Biochemist: The target is an AraC-type DNA-binding protein from Chitinophagaceae.

Target sequence: MDRVFQFTIDNFRDPISLPQVAEIACMSVPAFCNYFKRSTKKTYIDFLNEIRIGCACNLLLETQQTVLDICYESGYNTMANFHKQFLKVKGRTPLQYRKAFE

Starting antibody Fv: VH: EVQLVESGGGLVQPGRSLRLSCAASGFDFSKKIMHWARQVPGKGLEWVSGIGSKGGSAEYADSVKGRFAMSRDNAKNSLYLEMNSLRTEDTALYYCAKQSGGSRGFDFEVLDVWGQGTTVTVSS VL: DIQMTQSPSSLSASVGDRVTITCRASQSIFIFLSWYQQKPGKAPKLLINSAAFLSSGVPPWFSGSGSGTDFTLTISSLQPEDFATYYCQQTLGLSFTFGQGTKVEIK

The two are predicted to dock like this:
């Protein structure tokens, strides 16, 4: 298993920087970004957002936590960015998603 | 241990109705999204429907929408599929499945536990 | 609906072989793809979630990779217990579309 993927699933709730991930891969930041894009056809930041949105979906469906609490627990710092990324990935707002499976 | 046991399959004529049941045990059924899937003999798996944990809303595959109705009774730990206006192409082994959802955060919307299935044959 | 296309539809292999199965989505599904194993007469069993993450208790000779539209399941050294049919499934949409399956048979 790629150590970058394992690091990401263990730490996605906390801030993660490109220098930090590049160091785990034993690469410079430019080399890591190129390697990751070639290997996965997406940026690391996009990959990280997809993981975080998956976590948010689980929390929305299985808990009664507020959307605000889920935003922070999923690793986002602002509701605006959380809503933007959730809408991009799932095609609906977090509240709409929760209500679709109530 | 988590268990799902389907029942209610049988032989029916086209145009008739049949009701499937799934008995759940070993987990908090009232907190889990549940699904039906089916498999035509010698063919692949097909998702049929899913229902929210409180039973307030359900989603259906296009092939069954308007004909099938999914419901649940959380007090009885039971899941149901009412199949109306049955067609020969509805002939399949029908599975009940539990959606995974973990506060641990990386098992995203997967069907982690399945029943053994119940067979529905729609034939003249 | 999002269409999922698996390749090949069947294959024959010997114990110890490296086996590769591919799955292609009709649109980007990001990482929201799972793999299932089904043995004859048994219900499907979850192998991999989110394209690359092994489910609990799955042997280490299984691996998954890919994102977007192109995904791969690899069995690095096929074991006798691995002869089965394998399915990919997308979970991005509200309908959980499966691939048509890949049957792995002993040679």
């Amino acid at each position: 298993m790629d150590r970058v993927f394992q690091f990401t699933i263990d730490n996605f709730r906390d801030p993660i920087s490109l220098p930090q991930v590049a160091e785990i891969a034993c690469m410079s930041v430019p080399a890591f970004c190129n390697y990751f894009k070639r290997s996965t056809k997406k940026t690391y930041i996009d990959f990280l957002n997809e993981i975080r949105i998956g976590c948010a979906c689980n929390l929305l469906l299985e808990t009664q936590q507020t959307v605000l609490d889920i935003c922070y627990e999923s690793g986002y710092n602002t509701m605006a960015n959380f809503h933007k990324q959730f809408l991009k990935v799932k095609g609906r707002t977090p509240l709409q998603y929760r209500k679709a499976f109530e | 241990e988590v268990q799902l046991v389907e029942s209610g399959g049988g032989l029916v004529q086209p145009g008739r109705s049949l009701r499937l049941s799934c008995a759940a045990s070993g987990f908090d059924f009232s907190k889990k999204i549940m699904h039906w899937a089916r498999q035509v003999p010698g063919k692949g798996l097909e998702w049929v429907s899913g229902i929210g944990s409180k039973g307030g809303s359900a989603e259906y595959a296009d092939s069954v929408k308007g004909r099938f109705a999914m419901s649940r009774d959380n007090a009885k730990n039971s899941l149901y599929l009412e199949m109306n206006s049955l067609r020969t192409e509805d002939t399949a082994l029908y599975y009940c499945a539990k959606q995974s959802g973990g506060s641990r955060g990386f098992d995203f919307e997967v069907l982690d536990v399945w029943g053994q299935g119940t067979t529905v044959t729609v034939s003249s | 609906d999002i269409q999922m296309t698996q390749s090949p539809s069947s294959l024959s292999a010997s114990v110890g072989d490296r086996v590769t199965i591919t799955c292609r989505a009709s649109q980007s599904i990001f990482i929201f793809l799972s793999w299932y194993q089904q043995k004859p007469g048994k219900a499907p069993k979850l192998l991999i979630n989110s394209a690359a993450f092994l489910s609990s208790g799955v042997p280490p000779w299984f691996s998954g990779s890919g994102s977007g539209t192109d995904f791969t399941l690899t069995i690095s050294s096929l074991q006798p217990e691995d002869f089965a049919t394998y399915y990919c499934q997308q979970t991005l949409g509200l309908s959980f579309t499966f691939g048509q399956g890949t049957k792995v048979e002993i040679k």

Structural biologist: All structures and outcomes here are computed, and none has been confirmed by experiment.

Biochemist: Numbering sequentially along each chain, is the mutant with VH D107T, VH E109Y and VL I31V predicted to bind better?

Structural biologist: No, far worse, so the starting design remains the template. There, VH Glu109 makes a salt bridge to target Lys90 and a hydrogen bond to Tyr97, VH Asp107 grazes Asn58, and VL Ile31 rests against Phe47, Glu50 and Ile51. The mutant has no reliable pose, so the cause is unclear.

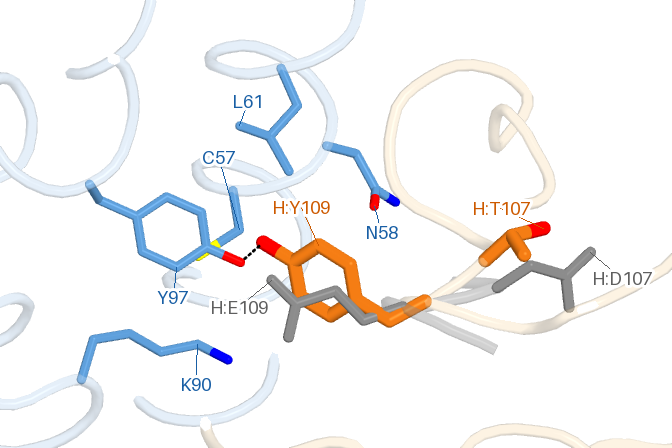
VH E109Y and D107T near target Asn58, Lys90 and Tyr97, with old side chains gray, new ones orange and target residues blue. Here and below, any dashes link polar atoms that lie close in one sampled model; the text goes by what most predictions agree on, which may be fewer bonds.

Biochemist: Up, down or flat: binding after VH F106H, VL F30K and VL A52V?

Structural biologist: Predicted up, making this the template. Two previously idle positions engage: VH His106 meets target Ile9, and VL Val52 reaches Phe5 and Phe47, plausibly covering more hydrophobic surface. VL Lys30 keeps the phenylalanine's contacts with target Glu50 and Val89.

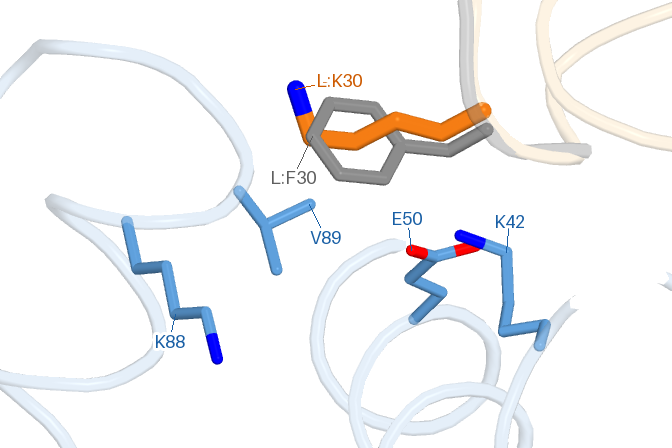
VL F30K beside target Glu50 and Val89.

Biochemist: How do VH K54H and VL F53N affect binding?

Structural biologist: It goes down in the prediction. VL Phe53 in CDR-L2 lies against target Phe5, Ile9, Phe47 and Ile51, while the small, polar asparagine keeps only Ile9. That seems the likelier cause, since VH 54 hardly reaches the target with either side chain.

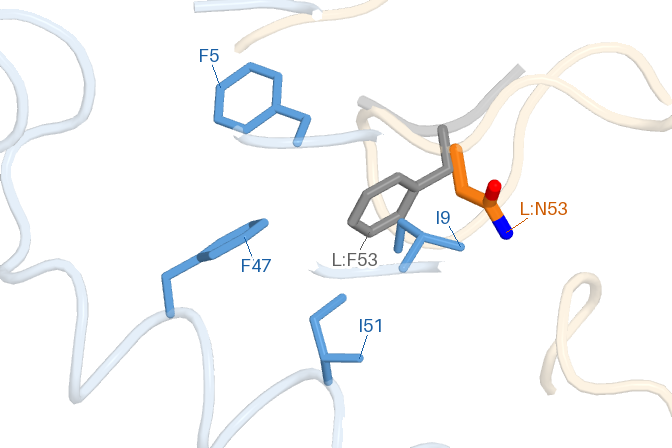
VL F53N among target Phe5, Ile9, Phe47 and Ile51.

Biochemist: True or false: VH S53K with VL F32T changes binding very little.

Structural biologist: False; predicted binding deteriorates. VH Lys53 adds hydrogen bonds to the backbone of target Leu61 and Phe101, but VL Thr32 only brushes Val89 and Lys90, where phenylalanine packed. The pose also shifts, and VH Gly56 loses its backbone bond to target Glu102, so blame is hard to assign.

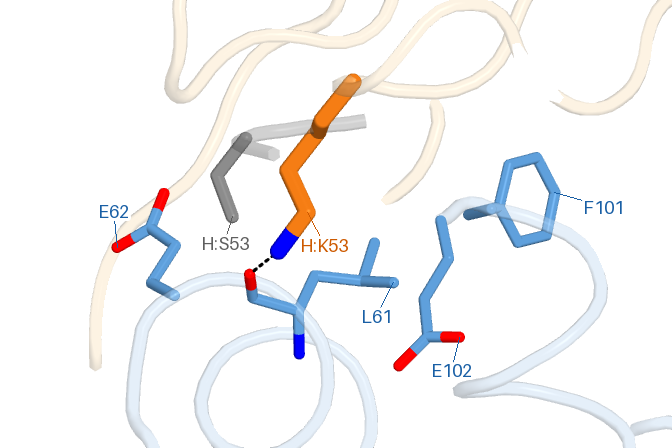
VH S53K near target Leu61 and Phe101.

Biochemist: Do VH G52Q, VH G56R and VL L94I strengthen binding?

Structural biologist: No, modelled binding weakens sharply. VL Ile94 meets target Phe101 as leucine did, and VH Gln52 gains contact there. However, VH 56 and 57 both lose their backbone-to-backbone bonds with target Glu102. CDR-H2 may need its glycines to fit against the target's C-terminus.

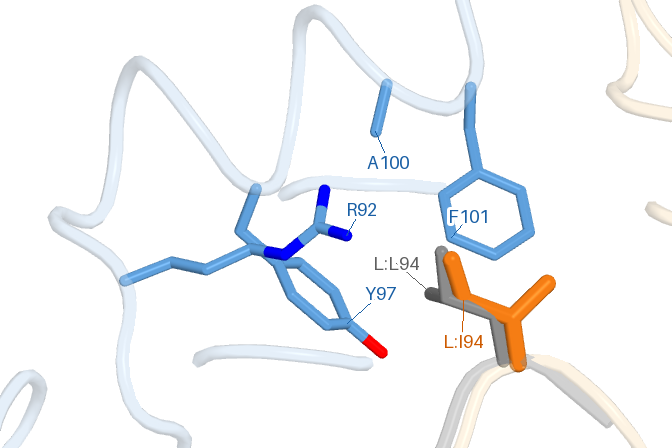
VL L94I near target Tyr97 and Phe101.

Biochemist: With VH K54N and G105K, is binding less or more avid than the template's?

Structural biologist: About equally avid, as computed, so the template stays. VH 54 remains peripheral, while VH Lys105 brings a positive charge near target Arg13. VL Leu94 gains target Tyr97 and VH Gly56 loses its Glu102 bond, changes that may cancel.

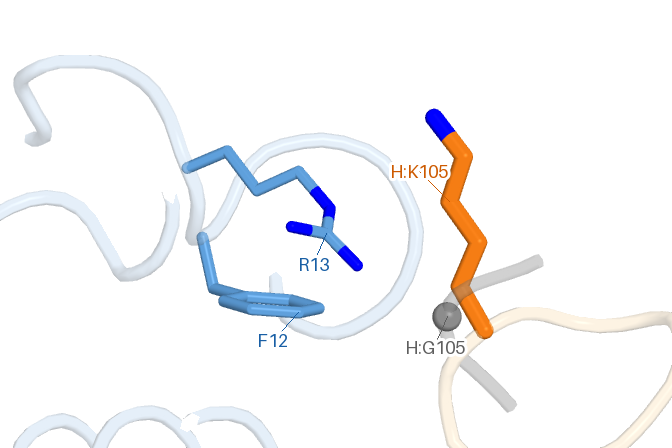
VH G105K near target Phe12 and Arg13.

Biochemist: Is the VH Q99F and S103R mutant predicted to be the better binder?

Structural biologist: Yes, and it becomes the template. In CDR-H3, Phe99 packs against target Leu61, which glutamine only skimmed, a reasonable hydrophobic match. VH Arg103 lightly touches target Arg13 and Thr63, where serine had no steady contact. Neither swap can take the credit alone.

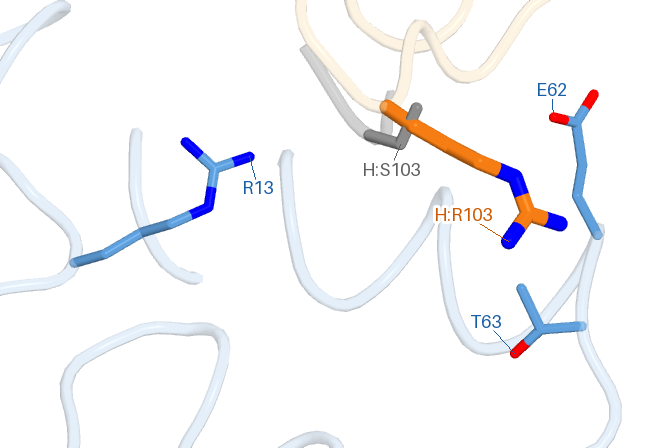
VH S103R near target Arg13 and Thr63.

Biochemist: Up, down or flat after VH S53V and S57K?

Structural biologist: Up in the model, so both carry forward. VH Val53 settles against target Glu62, as do VH Ile33 and Phe99. VH Lys57 keeps serine's backbone-to-backbone bond with target Glu102, bonds to the Lys99 backbone, and lies along Ala100, Phe101 and Glu102. Its length probably suits that tail.

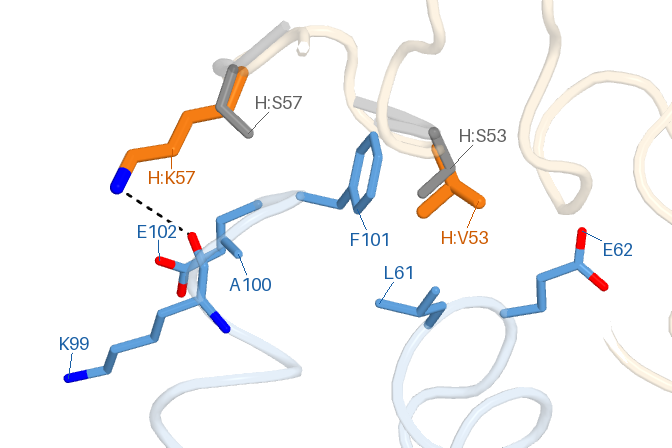
VH S57K and S53V near target Glu62 and the stretch from Lys99 to Glu102.

Biochemist: Which way does binding move with VH E59L, G101Q and H106K?

Structural biologist: It is predicted flat, and the template stands. VH Leu59 contacts target Phe101 just as glutamate did. VH 101 stays marginal near target Asn58, as does VH 106 near Ile9, so the new side chains appear to add little.

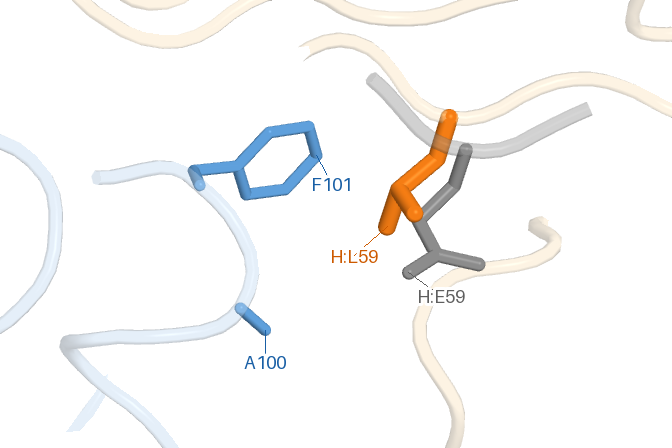
VH E59L beside target Ala100 and Phe101.

Biochemist: True or false: VH F99Q, R104G and G105K make little difference.

Structural biologist: True, by prediction, and none is kept. VH Gln99 gives up the packing on target Leu61 and Glu62, while removing VH Arg104 relieves a like-charge approach to Arg13, which VH Lys105 merely grazes. These may offset each other, or Phe99 may simply be dispensable.

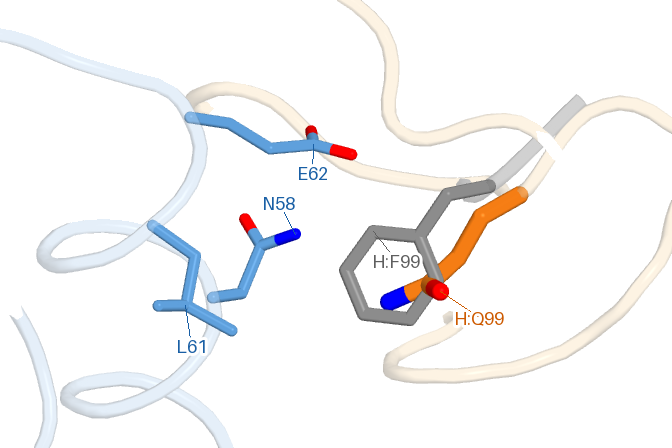
VH F99Q near target Leu61 and Glu62.

Biochemist: Do VH I33V, G105K and E109L bring stronger binding?

Structural biologist: Yes, stronger binding is predicted, and this is now the template. VH Leu109 gives up glutamate's bonds to target Lys90 and Tyr97, packs against Cys57 and retains a backbone bond to Asn58. That salt bridge is evidently optional, perhaps because hydrophobic contact compensates. In CDR-H1, Val33 holds target Glu62 but loses Leu61 and Phe101. VH Lys105 still only skims target Arg13.

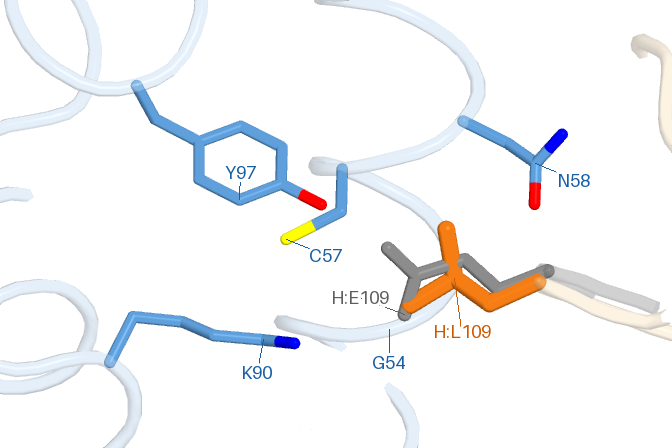
VH E109L near target Cys57, Asn58, Lys90 and Tyr97.

Biochemist: Less or more avid with VH G102A, VL I31W and VL F53W?

Structural biologist: Far less avid, in the prediction. VL Trp53 keeps only target Ile9 of phenylalanine's four partners, and VL Trp31 trades Ile51 for Thr40 and Phe47. The larger rings may fit this patch poorly. VH Ala102 gains target Leu59, but VH Lys32 loses its salt bridge to Glu62.

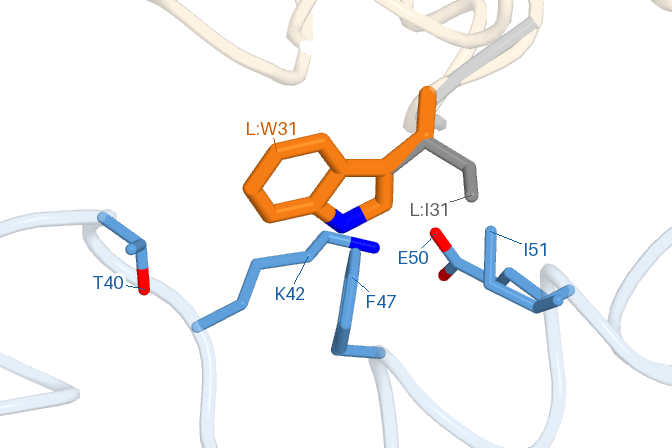
VL I31W among target Thr40, Lys42, Phe47, Glu50 and Ile51.

Biochemist: Is the mutant with VH G52Y, VH R103K and VL I31E predicted to bind better?

Structural biologist: No, much worse. In this template, VH Arg103 forms a salt bridge with target Glu73 and a backbone bond to Arg13; lysine holds neither. VL Glu31 pairs with target Lys42 but sits near the like-charged Glu50 and loses Ile51. VH Tyr52 adds packing, yet the VH Gly56 bond to target Glu102 disappears. Any of these could contribute.

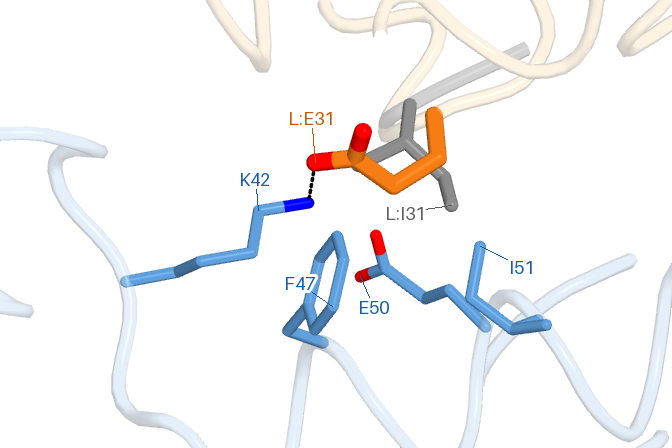
VL I31E near target Lys42, Glu50 and Ile51.

Biochemist: Up, down or flat with VH G101N, H106Y and L109Y?

Structural biologist: Predicted down. VH Tyr109 keeps target Cys57 and adds hydrogen bonding, including to Tyr97, while VH Asn101 stays marginal. VH Tyr106 exchanges histidine's packing on target Ile9 and Asp10 for a hydrogen bond to Gln6. The contacts don't clearly explain the decline, though both mutants with Tyr109 fare worse.

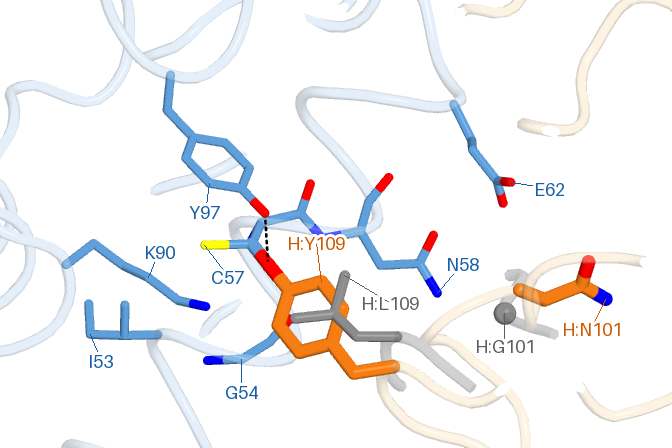
VH L109Y and G101N near target Cys57, Asn58, Glu62 and Tyr97.

Biochemist: What do VH R103A, VL K30E and VL I31Y do to binding?

Structural biologist: Computed binding goes down. VH Ala103 loses arginine's links to target Glu73 and Arg13. VL Glu30 gains a salt bridge to target Lys42 but puts negative charge beside Glu50, and VL Tyr31 reaches Phe47 while losing Ile51 and the backbone bond to Glu50. The losses presumably outweigh the gains.

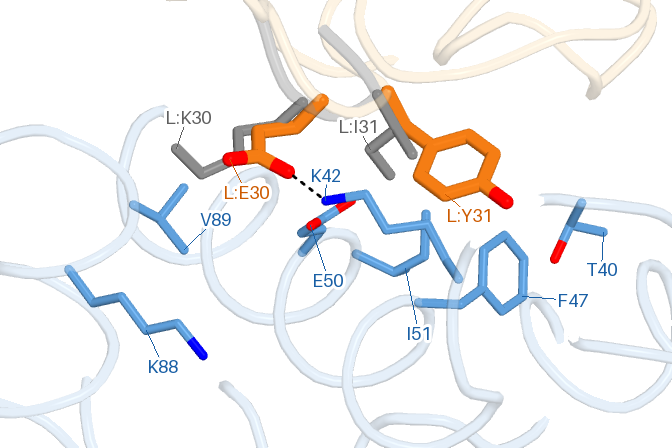
VL I31Y and K30E near target Lys42, Phe47, Glu50 and Ile51.

Biochemist: Which design is best overall?

Structural biologist: The template carrying VH I33V, S53V, S57K, Q99F, S103R, G105K, F106H and E109L, with VL F30K and A52V. It is predicted to bind far better than the starting design, with a confidently modelled interface.

Its sequence: VH: EVQLVESGGGLVQPGRSLRLSCAASGFDFSKKVMHWARQVPGKGLEWVSGIGVKGGKAEYADSVKGRFAMSRDNAKNSLYLEMNSLRTEDTALYYCAKFSGGRRKHDFLVLDVWGQGTTVTVSS VL: DIQMTQSPSSLSASVGDRVTITCRASQSIKIFLSWYQQKPGKAPKLLINSAVFLSSGVPPWFSGSGSGTDFTLTISSLQPEDFATYYCQQTLGLSFTFGQGTKVEIK

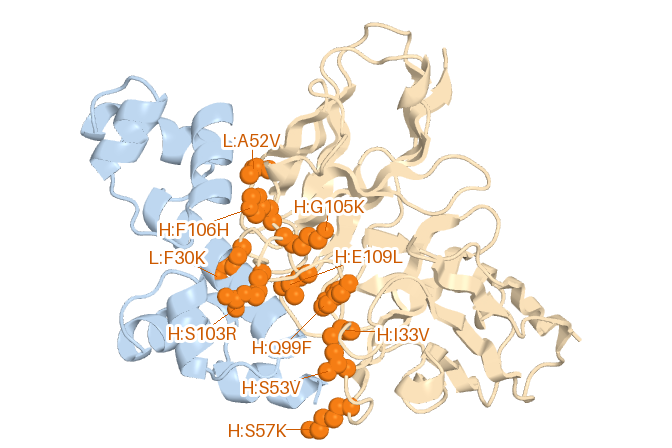
The final complex, with the target pale blue, the binder pale orange and side chains that differ from the start as orange spheres.

Biochemist: What does this target want from a binder?

Structural biologist: The predictions favor hydrophobic cover for target Phe5, Ile9, Phe47 and Ile51, supplied by VL Ile31, Val52 and Phe53. Along the helix bearing target Gly54, Cys57 and Asn58, they favor nonpolar VH Phe108 and Leu109, with VL Phe32 reaching Val89 and Lys90.

The target's C-terminal end is held by VL Leu94, the long VH Lys57 and backbone bonds from CDR-H2, with glycines retained at VH 52 and 56. Positive side chains suit the acidic sites: VH Lys32 at target Glu62 and VH Arg103 at Glu73.

They disfavor replacing VL Ile31, VL Phe53, VH Arg103 or those glycines, placing acids beside target Glu50, and putting tyrosine at VH 109. Since every mutant combines swaps, each preference is an inference.